# Editing a minibinder against a bacterial DUF86 protein

Our target is a bacterial DUF86 domain-containing protein: MSQDILGDQQRHLAQLLEAIQRCAWFLQQSRNKVTWPMDGEWLADHKKDVALFETLAAINERFAKLQDSLASAMRHSALLAGEPTDSFLKVLALFEKQRVIDDISDWQRCRAIRNIAAHDYATHYAQIAEHFNLLNELADMLLLTSQRLVNWSAEQLQILPASQDFSTEFDSIFI

We start from this three-helix minibinder of 65 residues: MSELVKFLRRLRDSNNDEAKKEWKKIEKMFDEILSSDLSDEELEKSLKEAEKLYRKLFEKVAKEQ

Computed backbone of the complex, before any changes:
């Protein structure tokens, strides 16, 4: 009966912040393997390049995971700060006001791009390249939001990532 | 301070294991909604429905005082 439900909520946010740092760093490593912007004709010429398509799949997976982890972490941060959480738009508005998110419309674009991923494009390589080019541009917004949320949680809630295992790597994204 | 933070402190201090389990279940629902492929409209609707569960739990625990 040593369950500390408030402490559990705080530890959950700490775990999300650690996961955010780790996911952001791996996303950046995968992005660094590709030359941007990607040309559709070039992509078609490399359509059997297994390593390239494994990298693209990883980019897509890590982009979506990062955004999901950020959404959860922002909601938990708002909850622990005593702010409204009955609408995710209210959570987004809080963090836009706090300058953790620069523009809610970019957040909404991130959800839209990750939700229409790979199966909608089949073998239309120009469309696949445009998808990943846009996703790559929006990834910068998610990375910056990640940095700002980690800092905001430390300053406002005194909650740090659950471990520092990836903190140096995470910080290196922004140098 | 929000009523929810006060509720979490009250729940922390209680021996109500069923309410603690229910809270964790509801929190998992929120995380699942936020990680879904739902449209923004469907996401907001689902969050509002999950919030009703929080409100119900909050009222239940308050009445046990």
């Amino acid at each position: 009966m040593s369950q500390d439900i408030l402490g559990d909520q705080q530890r959950h946010l700490a775990q999300l912040l650690e996961a955010i740092q780790r996911c952001a760093w791996f996303l950046q490593q995968s992005r660094n393997k590709v030359t941007w912007p990607m040309d559709g004709e070039w992509l078609a010429d490399h359509k059997k390049d297994v390593a390239l398509f494994e990298t693209l799949a990883a980019i897509n997976e890590r982009f979506a995971k990062l955004q999901d982890s950020l959404a959860s972490a922002m909601r938990h941060s708002a909850l622990l700060a005593g702010e409204p959480t009955d609408s995710f738009l209210k959570v987004l508005a809080l963090f836009e006001k706090q300058r953790v998110i620069d523009d809610i419309s970019d957040w909404q674009r991130c959800r839209a791009i990750r939700n229409i991923a790979a199966h909608d494009y089949a073998t239309h390589y120009a469309q696949i390249a445009e998808h990943f080019n846009l996703l790559n541009e929006l990834a910068d917004m998610l990375l910056l939001t990640s940095q700002r949320l980690v800092n905001w949680s430390a300053e406002q809630l005194q909650i740090l990532p659950a471990s520092q295992d990836f903190s140096t790597e995470f910080d290196s994204i922004f140098i | 301070m929000s009523e929810l933070v006060k509720f979490l402190r009250r729940l922390r201090d209680s021996n109500n294991d069923e309410a603690k389990k229910e809270w964790k279940k509801i929190e998992k629902m929120f995380d699942e909604i936020l990680s879904s492929d739902l449209s923004d409209e469907e996401l907001e609707k689902s969050l509002k429905e999950a919030e009703k569960l929080y409100r119900k739990l909050f009222e239940k625990v308050a009445k046990e005082q």

The site brings together several stretches of the target. Near its N terminus are I5, L6 and Q9. A helical stretch runs from D68 through R75 to L80, a loop leads on to F88 and L89, and farther along lie Q108, R111, R114 and N115.

Every structure and binding change here is computed, with nothing measured in the lab. Each mutant is made from the running best and compared with it.

## 1. D17→R/D40→N/E44→K

The D17→R/D40→N/E44→K mutant is predicted to bind the target worse. Three acids leave the binder's second and third helices, and two positive charges arrive. Neither design can be placed reliably on the target, so contacts offer no explanation. We keep the starting design.

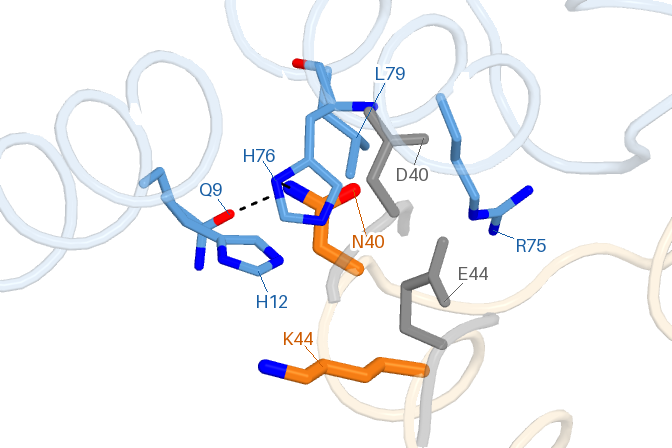
E44→K and D40→N near target Q9, H12, R75, H76 and L79, with the old binder laid onto the new pose, old side chains gray, new ones orange and target residues blue. Here and below, any dashes link polar atoms that lie close in one sampled model; the text goes by what most predictions agree on, which may be fewer bonds.

## 2. S36→G

Relative to the running best, S36→G makes a poorer predicted binder. Glycine removes a hydroxyl from a binder loop and may loosen the backbone, but with no dependable pose before or after, that is only a guess. Serine stays.

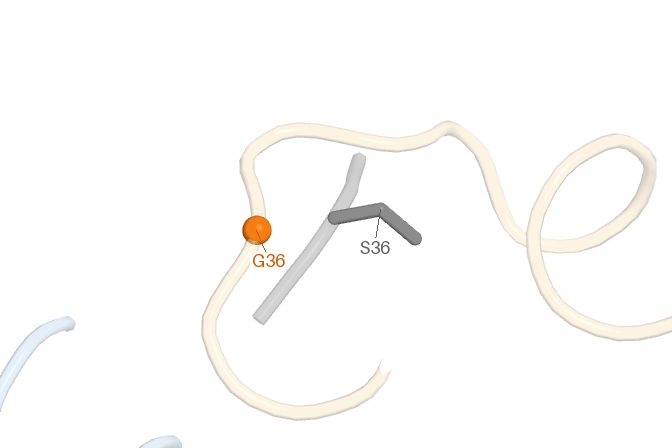
S36→G, with no target residue near enough to be drawn.

## 3. L4→Y

The predicted effect of L4→Y on binding is a large improvement. For the first time, the binder takes up a well-defined position. Its new tyrosine, in the first helix, hydrogen-bonds to target Q9 and rests against target L79 and L80.

Why might tyrosine suit this spot? Its ring can cover the two leucines while its hydroxyl can serve a polar neighbour, a pairing that leucine cannot offer. We carry Y4 forward.

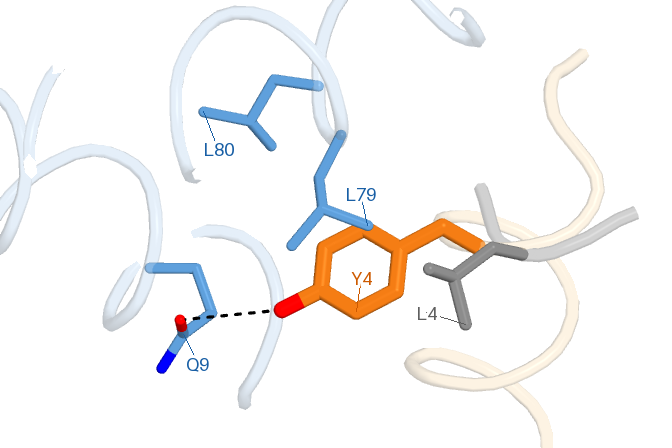
L4→Y with target Q9, L79 and L80.

## 4. R12→L/S36→D/V61→I

Next is R12→L/S36→D/V61→I, whose modelled binding is far weaker than that of the running best. The pose becomes uncertain. Beforehand, binder R12 lies against target I5, the backbone of binder S36 hydrogen-bonds to target R111, and V61, in the binder's third helix, has no steady partner on the target. Disturbing either contact could matter, but we cannot separate the three edits. All are dropped.

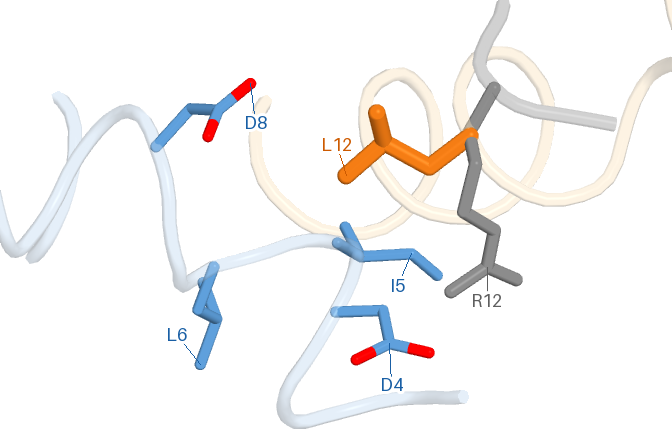
R12→L with target D4, I5, L6 and D8.

## 5. S35→A

We can class S35→A as neutral for predicted affinity. This position in the binder's second helix touches target D68 with either side chain, so the serine hydroxyl appears dispensable. The running best stays as it is.

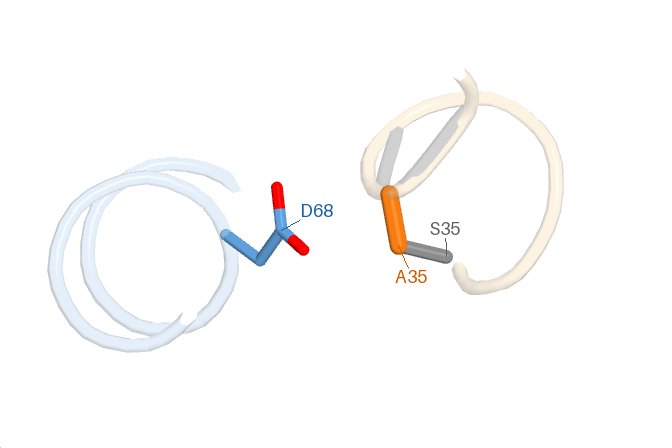
S35→A beside target D68.

## 6. F30→M

With F30→M, binding is expected to get neither stronger nor weaker. Binder F30, also in the second helix, leans on target R75, and methionine does the same. A flexible nonpolar chain seems to serve as well as a ring against this arginine. We retain F30.

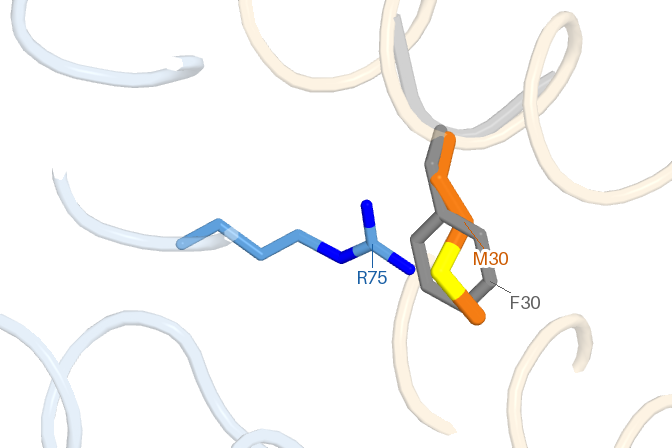
F30→M beside target R75.

## 7. L11→M

The L11→M mutant is predicted to bind about as well as the running best. Both side chains reach from the binder's first helix to target I5, and their similar size and greasiness probably explain the tie. The edit is not kept.

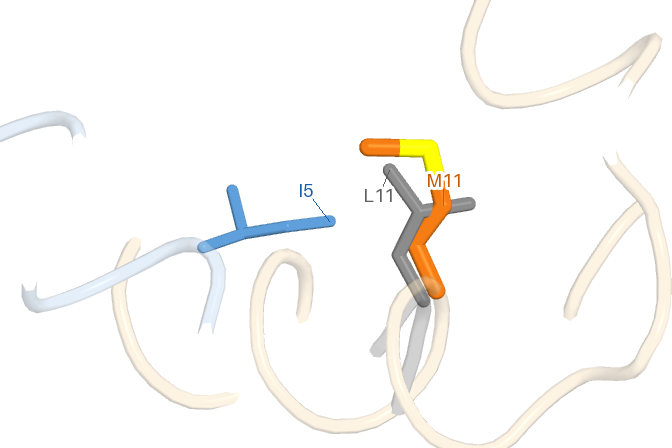
L11→M beside target I5.

## 8. L8→R/W23→Y/F30→Y

Against the running best, L8→R/W23→Y/F30→Y makes a far poorer predicted binder. Before the edits, binder L8 nestles among target I5, L6 and Q9, binder W23 meets target I5 and Q9, and binder F30 meets target R75. Afterwards, no reliable pose remains.

Putting a charge into a largely nonpolar patch could be costly, as could shrinking the tryptophan that shares it or adding a hydroxyl at position 30. We cannot assign the blame, and we keep none of them.

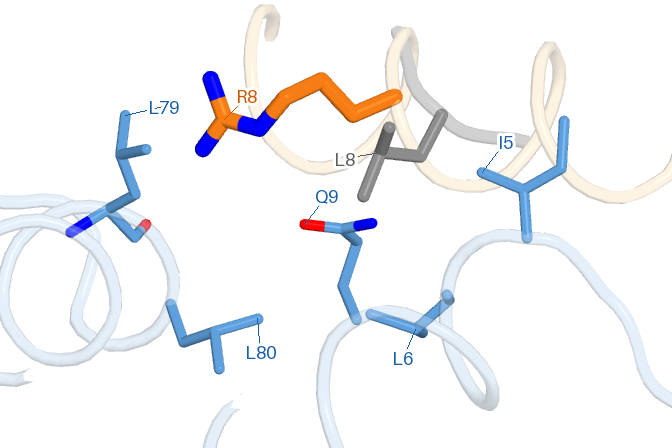
L8→R, with the mutant laid onto the earlier pose, among target I5, L6, Q9, L79 and L80.

## 9. E44→I

The computed effect of E44→I is a large reduction in binding. Binder E44, in the third helix, sits against target S87 and F88 and hydrogen-bonds to the backbone of target F88 and L89. These two begin a helix, where exposed backbone NH groups typically welcome a carboxylate. An isoleucine side chain cannot accept such bonds, which plausibly explains why the binder loses its defined placement. Glutamate stays.

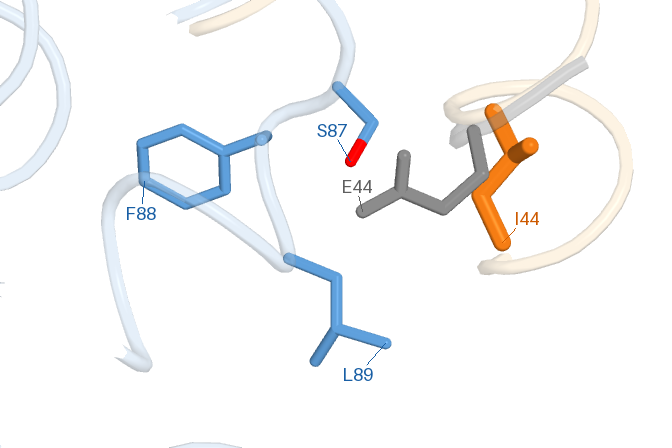
E44→I with target S87, F88 and L89.

## 10. Y4→R

Now take Y4→R, whose predicted binding is weaker than that of the running best. Arginine still touches target L79, but gives up tyrosine's hydrogen bond to target Q9 and its contact with target L80. It also brings a positive charge close to target R75.

Elsewhere, binder S2 gains contact with target G82, while binder V5 loses target L6 and binder L8 loses target Q9. Repulsion and a poorer fit of the first helix may both contribute. We keep Y4.

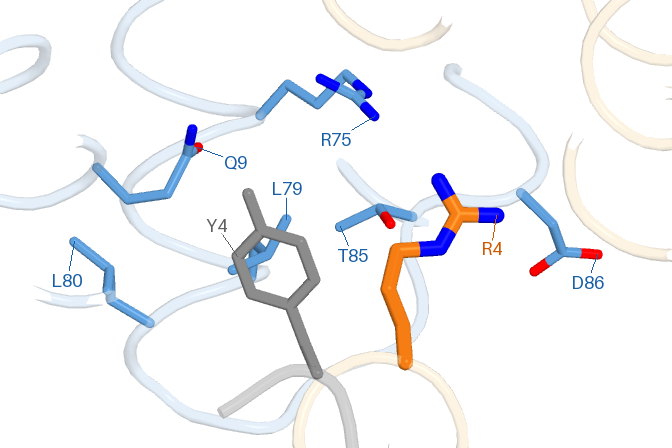
Y4→R with target Q9, R75, L79, L80, T85 and D86.

## 11. L8→N

L8→N comes out as strongly affinity-reducing in the prediction. Where binder L8 fits against target I5, L6 and Q9, the asparagine mutant has no trustworthy pose at all. This time position 8 changes alone, and the result suggests that the patch needs a nonpolar partner. That also fits the loss in mutant 8, which carries arginine here. Leucine stays.

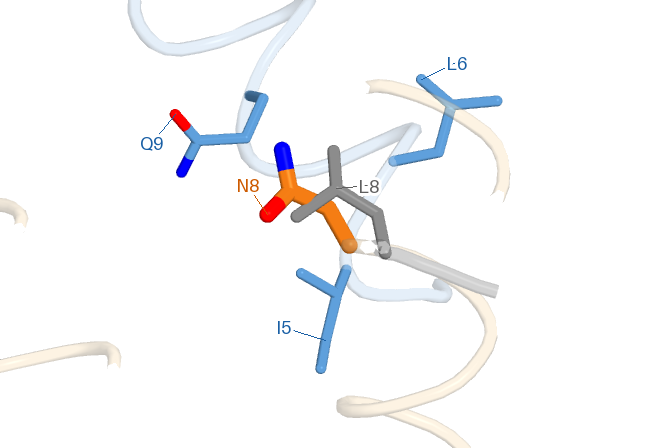
L8→N, with the mutant laid onto the earlier pose, near target I5, L6 and Q9.

## 12. Y4→I/L11→I/E44→T

The expected effect of Y4→I/L11→I/E44→T is that binding gets much weaker. Again the placement is uncertain. Isoleucine at binder position 4 lacks the ring and hydroxyl that tyrosine presents to target L79, L80 and Q9. Threonine at 44 is shorter than glutamate and uncharged, so it may miss the backbone of target F88 and L89. The edit at 11 changes the shape offered to target I5. Earlier mutants cast suspicion on positions 4 and 44, without settling it. All three edits are dropped.

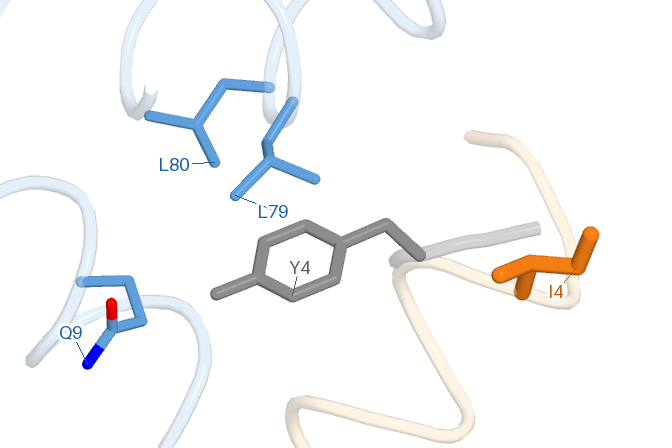
Y4→I, with the mutant laid onto the earlier pose, near target Q9, L79 and L80.

## 13. L47→Y

The L47→Y mutant is predicted to bind the target far better. Leucine at this position in the binder's third helix reaches only target F88. Tyrosine keeps that contact, spreads along target R75, T85, D86 and S87, and hydrogen-bonds to the backbone of T85. Its broad ring and polar tip seem well matched to a loop with an available backbone.

Binder D40 and K48 also pick up contacts with target Q108 and S87, respectively, while binder D31 loses a hydrogen bond to target S72. Y47 joins Y4 in the running best.

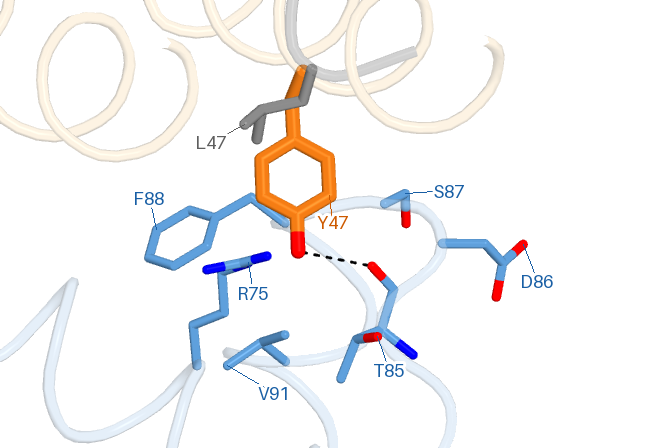
L47→Y with target R75, T85, D86, S87, F88 and V91.

## 14. Y54→F

Relative to the running best, Y54→F makes a roughly equivalent predicted binder. Binder Y54, farther along the third helix, only grazes target R75, and phenylalanine makes no lasting target contact. This hydroxyl apparently contributes little at the edge of the interface. We stay with Y54.

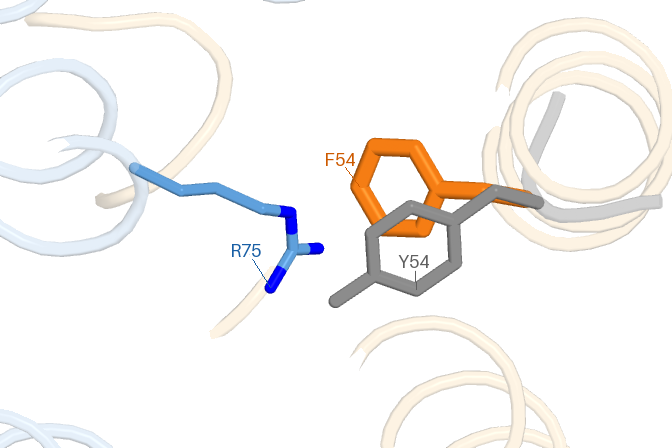
Y54→F near target R75.

## 15. V5→I/R12→N/S35→A

The modelled effect of V5→I/R12→N/S35→A on binding is an improvement. Binder position 5 still touches target L6, now with a slightly larger side chain, and position 35 still touches target D68. At binder position 12, asparagine keeps arginine's contact with target I5, adds target D4, and hydrogen-bonds to the backbone of target I5.

That bond is a tempting explanation, since a short amide pairs well with a nearby backbone, and S35→A alone is neutral in mutant 5. But neither first-helix edit is tested alone, so the credit belongs to the set. We carry all three forward.

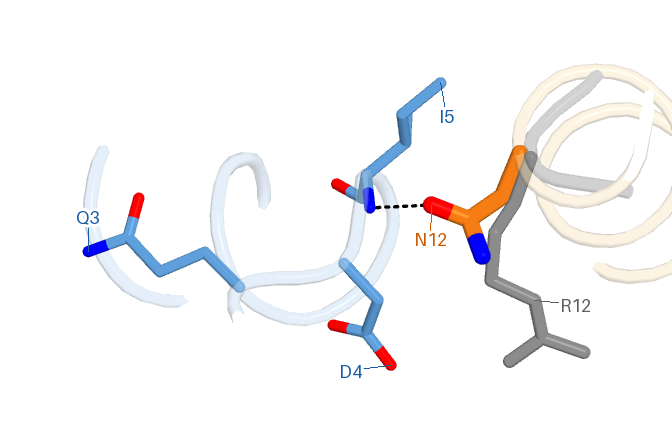
R12→N with target Q3, D4 and I5.

## 16. L43→Q

For L43→Q, predicted binding is on par with that of the running best. Binder L43, in the third helix, rests on target F88, whereas glutamine only brushes target F88 and R111. Binder E44 trades its packing against target F88 for contact and a hydrogen bond with target S87, and the backbone of binder S36 loses its bond to target R114. The gains and losses may roughly cancel. We keep L43.

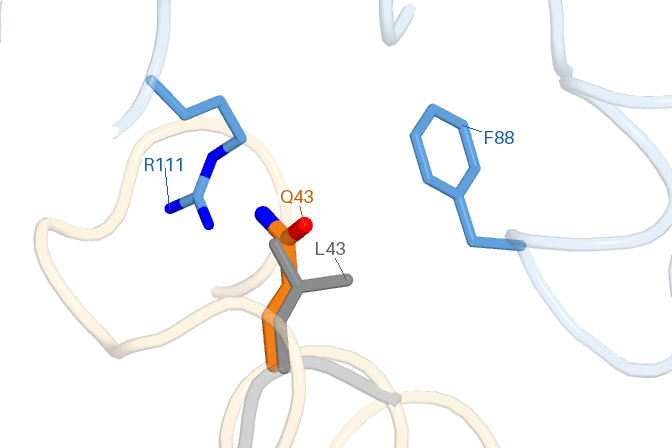
L43→Q with target F88 and R111.

## What this target wants

The best design overall is mutant 15, which carries L4→Y/V5→I/R12→N/S35→A/L47→Y. It has a confidently modelled interface and is predicted to bind far better than the start.

Here is its sequence: MSEYIKFLRRLNDSNNDEAKKEWKKIEKMFDEILASDLSDEELEKSYKEAEKLYRKLFEKVAKEQ

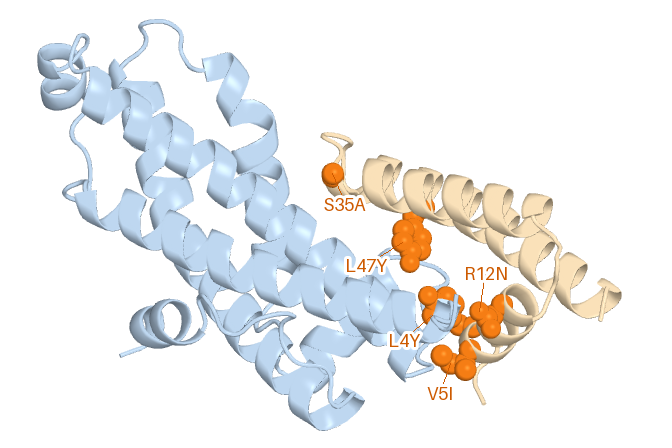
The whole final complex, with the target pale blue, the binder pale orange and side chains that differ from the start as orange spheres.

The predictions favor tyrosine at binder positions 4 and 47, each combining broad contact with a hydrogen bond: one at target Q9, L79 and L80, the other along target T85 to F88. They also favor nonpolar leucine at binder position 8, against target I5 and L6, and glutamate at 44, facing the backbone of target F88 and L89. Binder I5, N12 and A35 are favored as a group.

Around these anchors, binder E27 and D40 form modelled salt bridges with target R75 and R111, respectively, and the backbone of binder residues 36 to 38 bonds to target R111, R114 and N115. Binder W23 and L34 add nonpolar contact. No mutant isolates the worth of these interactions. Binder positions 11, 30, 35, 43 and 54 tolerate the single edits tried, without gaining from them.

What should we avoid? The predictions argue against a polar side chain at binder position 8, a positive charge at 4 near target R75, and giving up the carboxylate at 44. They favor keeping the target's nonpolar patches covered while offering hydrogen-bond partners to its exposed backbone.